Interviewer: What kind of surface does the binder cover on this target, an SprT-like domain-containing protein from Pseudomonadota?

Designer: A mostly helical one, with aliphatic and aromatic side chains bordered by charged residues. The binder, a 63-residue minibinder, meets it mainly through helix 3, along with helix 1 and a loop. Every structure and binding outcome here is computed, not measured.

Interviewer: The target sequence is: MAKARKKLDRLRQLHAWMQSRYATPHPTTLRFVRQCADAHGYVEMYRRKLRITLVQTAPSYHLVMILIHEYAHCMAWGHHKVPKPDHGAEWSLAMGEIYRELYEGDGWRQSCEVKW

The starting binder is: SFLFFFLEKYSDDMSLPEHEEALKKLKKMLEETTDPDQKRQIRFQIFFVKWQIAYLKKEAAKQ

Predicted starting complex, target first:
Amino acid sequence: MAKARKKLDRLRQLHAWMQSRYATPHPTTLRFVRQCADAHGYVEMYRRKLRITLVQTAPSYHLVMILIHEYAHCMAWGHHKVPKPDHGAEWSLAMGEIYRELYEGDGWRQSCEVKW
Amino acid sequence: SFLFFFLEKYSDDMSLPEHEEALKKLKKMLEETTDPDQKRQIRFQIFFVKWQIAYLKKEAAKQ
Repeated sequence: MAKARKKLDRLRQLHAWMQSRYATPHPTTLRFVRQCADAHGYVEMYRRKLRITLVQTAPSYHLVMILIHEYAHCMAWGHHKVPKPDHGAEWSLAMGEIYRELYEGDGWRQSCEVKW
Repeated sequence: SFLFFFLEKYSDDMSLPEHEEALKKLKKMLEETTDPDQKRQIRFQIFFVKWQIAYLKKEAAKQ
């Protein structure tokens, strides 16, 4: 229980750091569920917000990867050519911004300091 | 999808020394890899491992 809560809190912290760095056309929220039939996570428009859903039982590396992936979709949301997010140019630019700061810069360390 | 170097065998129960060893291997792999897509995936794995190391060191310092 304490280990599982720490995992989720760390993911909430990372989400908050990304919110502080990267604008999105709609506010983003993060929620956790215990299972999902087809995926370990996804994003959808819900009540005028972009709701990111993660399956809390998945390994940490997978949830972190999905969170970043889906947040890039949130950054690119208003530029979609189709009803669903895709991996077009806007998503790729969003991912490039995240890579430069979070991975190659100090974001990985700074994200651990954000108040959740 | 990401390539499966370190993370395919990753467990949330892995120790700090195991993360440190993985980081060394991932950095070497990054130097030796030329494909941009593979480099991107290795960079994510390096970030994740550094993020885990920072957390585990903080937890160890609490005693």

We begin with Y55N and K58R in helix 3. Y55 rests on the target's R10, and K58 only grazes its C112 and E113. Does the binder stick better?

Designer: Yes, predicted binding improves, and both mutations carry forward. N55 still lies against R10, while R58 hydrogen-bonds to the target's Q13 and C112 backbone. The binder's D12 and E59 gain salt bridges to K7 and R10, though E59 loses its bridge to K6. The new polar contacts probably help, but neither mutation can be credited alone.

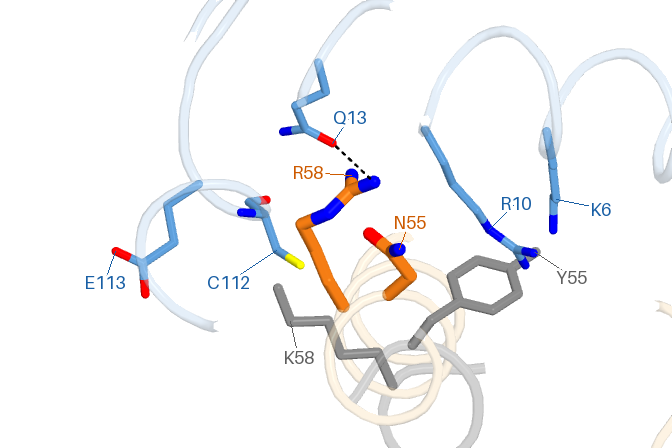
Y55N and K58R near the target's K6, R10, Q13, C112 and E113, with old side chains gray, new ones orange and target residues blue. These views use one predicted model apiece and draw its polar contacts as dashes; the text counts only contacts that most of the models share.

Interviewer: Next are K50Y and E59P. K50 leans on the target's W108, and E59 touches its K6 and pairs with R10. Stronger or weaker than the best design so far?

Designer: Far weaker in the prediction, with no reliable placement of the binder. Proline removes the charge and tends to disrupt helices, though the tyrosine may contribute too.

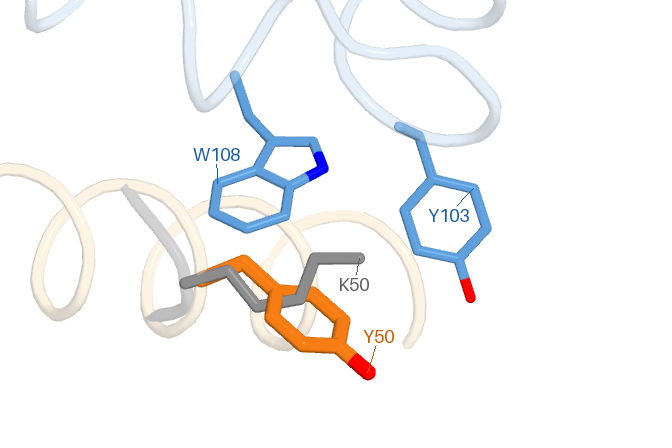
K50Y beside the target's Y103 and W108.

Interviewer: Now K50Y comes with F47V. In mid-helix 3, F47 contacts the target's V64, I68, L102, Y103 and W108. Improvement or regression?

Designer: A large predicted regression. The binder shifts, and although Y50 still meets W108, V47 reaches only Y99, L102 and Y103. Valine seems too small for this hydrophobic patch, but K50Y remains a suspect as well.

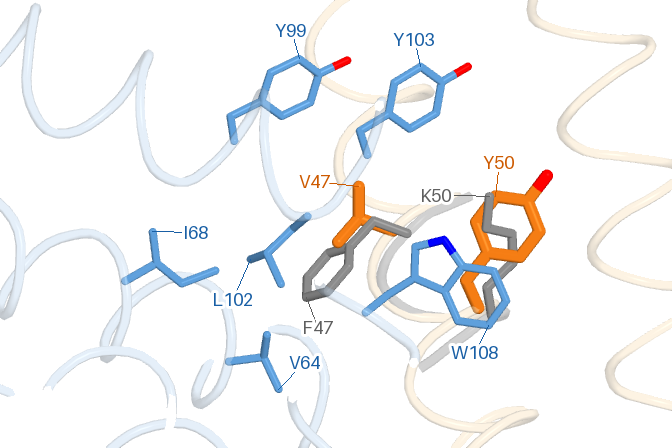
F47V and K50Y with the target's V64, I68, Y99, L102, Y103 and W108.

Interviewer: Would K50R and Q52M leave binding unaffected? K50 sits on the target's W108, and Q52 hardly reaches its R10 and S60.

Designer: No, binding is expected to rise, and both join the best design so far. R50 stays on W108, and M52 settles against R10. Methionine may suit the nonpolar stretch of that arginine's side chain, though the two effects aren't separated.

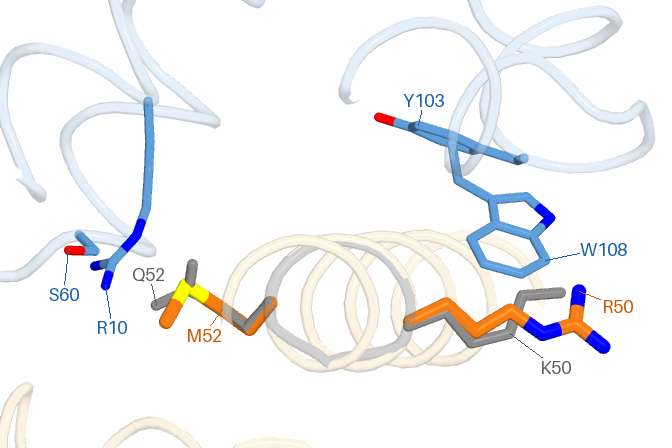
K50R and Q52M near the target's R10, S60, Y103 and W108.

Interviewer: Take R50Q with W51N. R50 touches the target's W108, while W51 lies against its R10, L14, V64 and C112 and hydrogen-bonds to S111. Does this tighten binding?

Designer: No, modelled binding is much worse. The binder moves, Q50 has no lasting contact, and N51 merely brushes W108. The binder's F47 also leaves V64 and I68. A small polar residue probably cannot replace tryptophan's broad ring.

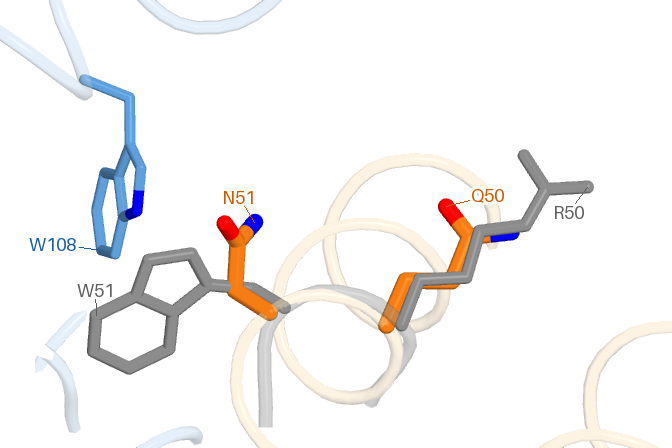
W51N and R50Q near the target's W108, with the old binder laid onto the new pose.

Interviewer: What about Y10F and R50A? The binder's loop residue Y10 rests on the target's Y61, and R50 on its W108. Stronger or weaker?

Designer: Neither; the prediction is about equal, so we keep the best design so far. F10 and A50 hold the same partners, although some packing changes elsewhere. Apparently neither the hydroxyl at 10 nor the long, charged side chain at 50 is essential.

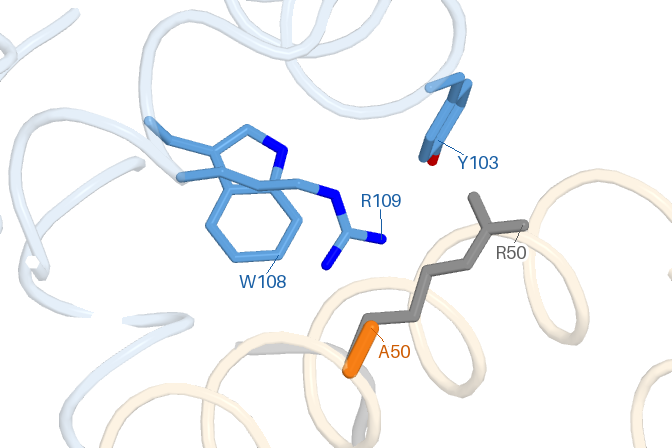
R50A with the target's Y103, W108 and R109.

Interviewer: Then come D12V and A54Q. In the loop, D12 pairs with the target's K7, touches P59 and hydrogen-bonds to S60's side chain and backbone. In helix 3, A54 sits against the target's W108 and C112. Gain or setback?

Designer: A major predicted setback, with no dependable pose. Valine cannot make aspartate's polar contacts, and glutamine may crowd the space alanine occupies. Either could be responsible.

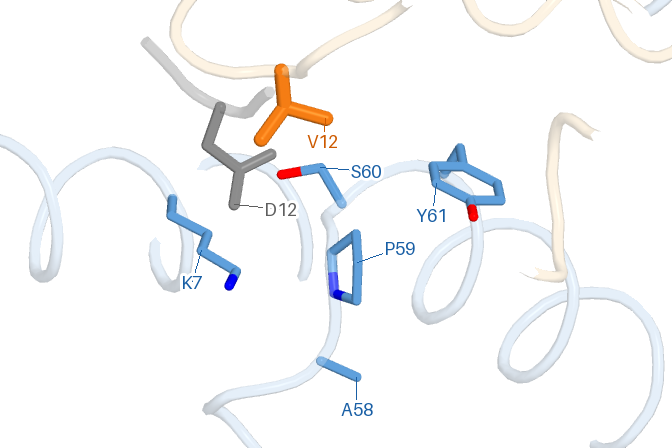
D12V laid onto the earlier design's pose, near the target's K7, A58, P59, S60 and Y61.

Interviewer: Is binding unchanged by R40N and R50Q? These helix 3 arginines lie on the target's Y99 and W108, respectively.

Designer: Yes, essentially unchanged in the model, and neither is adopted. N40 hydrogen-bonds to Y99, and Q50 both packs against and hydrogen-bonds to W108. Amides seem adequate here, which points to W51N as the likelier cause of the earlier drop with R50Q.

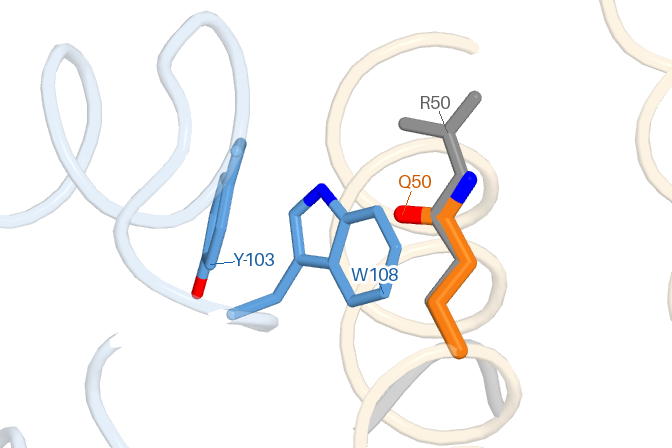
R50Q beside the target's Y103 and W108.

Interviewer: The next step combines R40T and L56R. R40 contacts the target's Y99, and L56 scarcely touches its R10. Does the binder hold on better?

Designer: No, predicted binding falls sharply, and no convincing pose emerges. An arginine at 56 might repel the target's R10, and threonine is a poor helix former, but the contacts don't settle the cause.

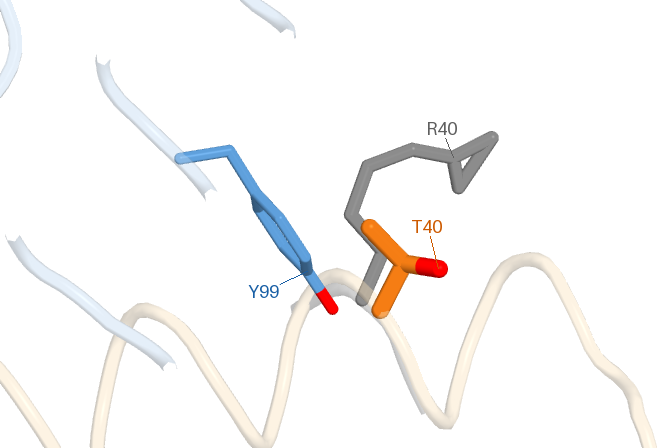
R40T laid onto the earlier design's pose, beside the target's Y99.

Interviewer: Consider R43K and Q45N, also in helix 3. R43 hydrogen-bonds to the target's Y99, and Q45 has no consistent partner. Stronger or weaker?

Designer: Stronger, as computed, so both are kept. K43 forms a salt bridge with the target's E104, and N45 packs against and hydrogen-bonds to its Y61. In helix 1, F6 gains contact with Y61, and L7 a backbone hydrogen bond with the target's H62. The charge pair and a better-surrounded Y61 plausibly both contribute.

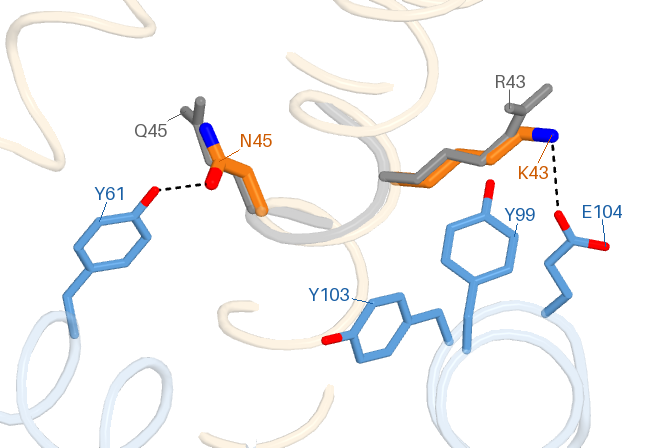
R43K and Q45N with the target's Y61, Y99, Y103 and E104.

Interviewer: Now M52D and R58F. M52 lies along the target's R10, and R58 hydrogen-bonds to its Q13 and C112 backbone. Improvement or regression?

Designer: A steep predicted regression, leaving the binder's position uncertain. Phenylalanine cannot donate those hydrogen bonds, and aspartate gives up methionine's nonpolar surface. Any attraction between aspartate and R10 apparently fails to compensate.

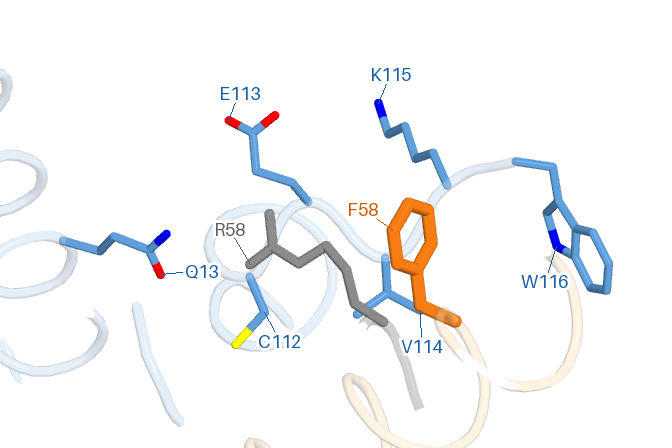
R58F near the target's Q13, C112, E113, V114, K115 and W116.

Interviewer: Would W51I and N55V make no difference? W51 spans the target's R10, L14, V64, S111 and C112, and N55 touches its R10.

Designer: They make a big one: expected binding drops. The binder shifts, with I51 on L14, V64, I68 and L102, and V55 on R10 and W108. The binder's F6 and Y10 leave the target's Y61. Hydrophobicity alone seems insufficient at 51, where tryptophan's shape and hydrogen bond may set the orientation, though N55V could share the blame.

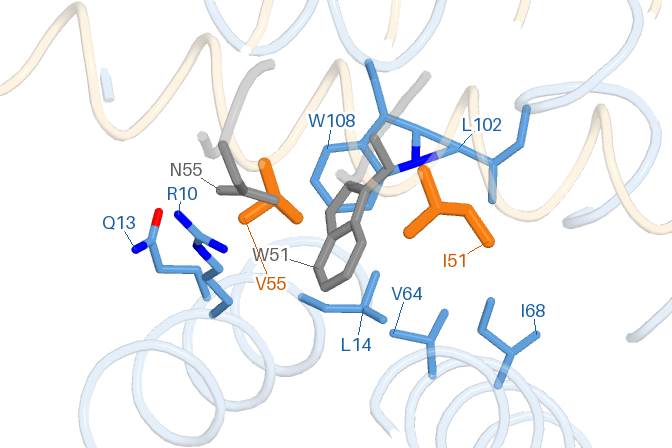
W51I and N55V with the target's R10, Q13, L14, V64, I68, L102 and W108.

Interviewer: How about F44L with W51M? F44 covers the target's Y61, V64, M65 and Y103, and W51 has the contacts just described. Is binding better?

Designer: No, it is predicted to be far worse, without a trustworthy pose. Both replacements are hydrophobic, but they probably cannot fill the space of the flat aromatic rings.

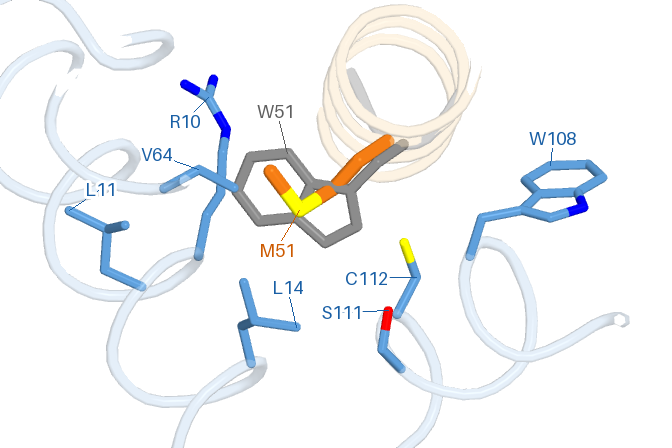
W51M laid onto the earlier design's pose, among the target's R10, L11, L14, V64, W108, S111 and C112.

Interviewer: Then R40Q and F47L. R40 rests on the target's Y99, and F47 on its patch from V64 and I68 across to W108. Stronger or weaker?

Designer: Much weaker in the model. Q40 hydrogen-bonds to Y99, but L47 retains only L102 and Y103, and the binder's F6 and L7 lose the target's Y61. Since an amide at 40 was tolerated earlier, losing the ring at 47 is the likelier cause.

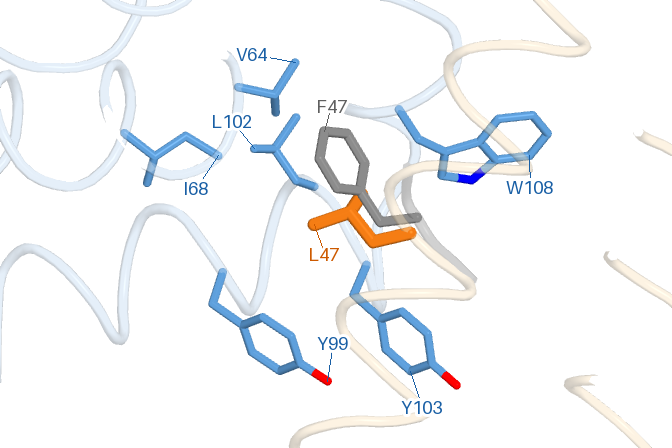
F47L with the target's V64, I68, Y99, L102, Y103 and W108.

Interviewer: Next, F47Y and F48A. F47 occupies that same patch, and F48 packs against the target's S60, Y61 and V64. An advance or a step back?

Designer: A long step back, by prediction. Y47 keeps most of its partners and hydrogen-bonds to the target's S111, but A48 touches only Y61 and M65. The binder shifts, and its K43 loses the E104 salt bridge. Alanine may leave a cavity, or the added hydroxyl may displace the helix.

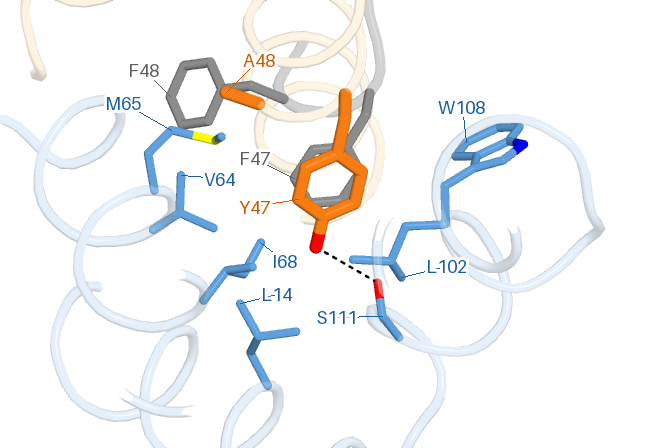
F47Y and F48A near the target's L14, V64, M65, I68, L102, W108 and S111.

Interviewer: Is binding indifferent to R50Q with E59L? R50 lies on the target's W108, and E59 touches its K6 and pairs with R10.

Designer: No, computed binding declines. Q50 packs against and hydrogen-bonds to W108, and L59 still touches K6, but the salt bridge is gone and the binder's M52 leaves R10. R50Q was tolerated alongside R40N, so I suspect the lost negative charge.

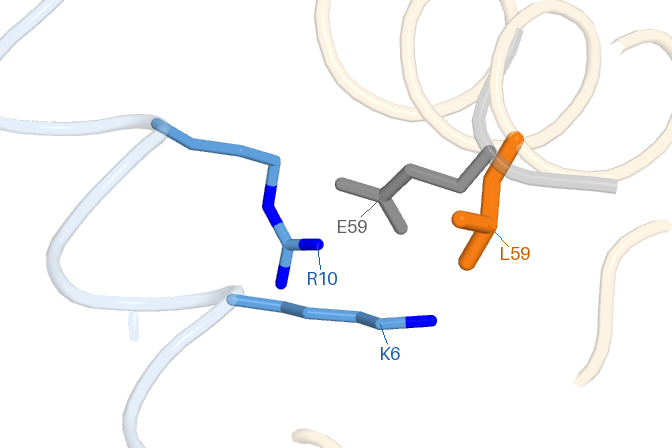
E59L beside the target's K6 and R10.

Interviewer: And F48V with R58K? F48 contacts the target's S60, Y61 and V64, while R58 hydrogen-bonds to its Q13 and C112 and packs against the latter. Does the binder stick better?

Designer: No, predicted binding is far poorer. K58 preserves the hydrogen bonds, but V48 reaches only Y61, and the binder's F6, L7 and K43 lose contacts too. The smaller side chain at 48 looks the likelier cause, consistent with the step containing F48A.

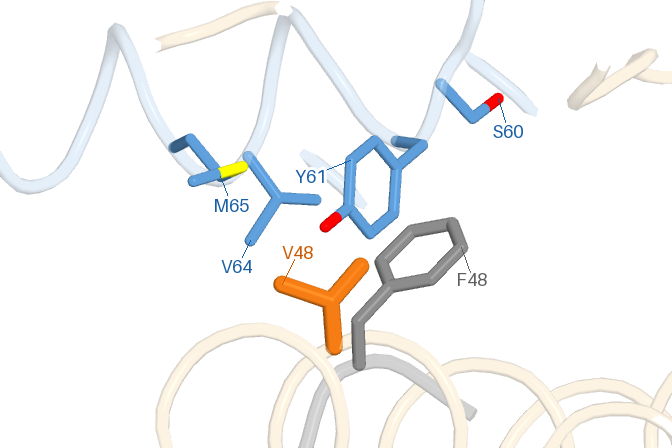
F48V with the target's S60, Y61, V64 and M65.

Interviewer: So which design comes out best overall?

Designer: The one carrying R43K, Q45N, K50R, Q52M, Y55N and K58R. It is predicted to bind far better than the start, with a confidently modelled interface.

Its sequence is: SFLFFFLEKYSDDMSLPEHEEALKKLKKMLEETTDPDQKRQIKFNIFFVRWMIANLKREAAKQ

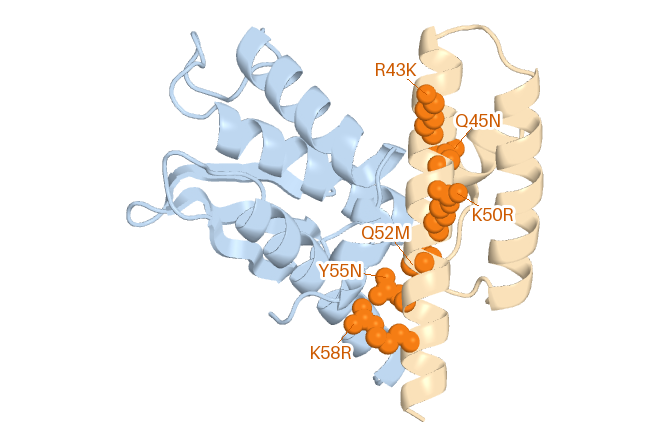
The final complex, with the target pale blue, the binder pale orange and side chains that differ from the start as orange spheres.

Interviewer: What does this target want from a binder?

Designer: The predictions favor an aromatic core on helix 3: F44, F47, F48 and W51, covering the target's hydrophobic surface around L14, Y61, V64, I68, L102 and Y103. Around that core they favor matched polar partners: the binder's D12 for the target's K7 and S60, K43 for E104, N45 for Y61, R58 for Q13 and C112, and E59 for R10. Methionine at 52 also appears to suit R10, while position 50 accepts arginine, glutamine or alanine.

Because the mutations come in pairs, individual roles remain inferences. Still, the predictions argue against shrinking the core rings, even to other hydrophobic residues, and against removing the acids at 12 and 59. They also counsel caution with proline in helix 3, tyrosine at 50, extra bulk at 54 and a positive charge at 56.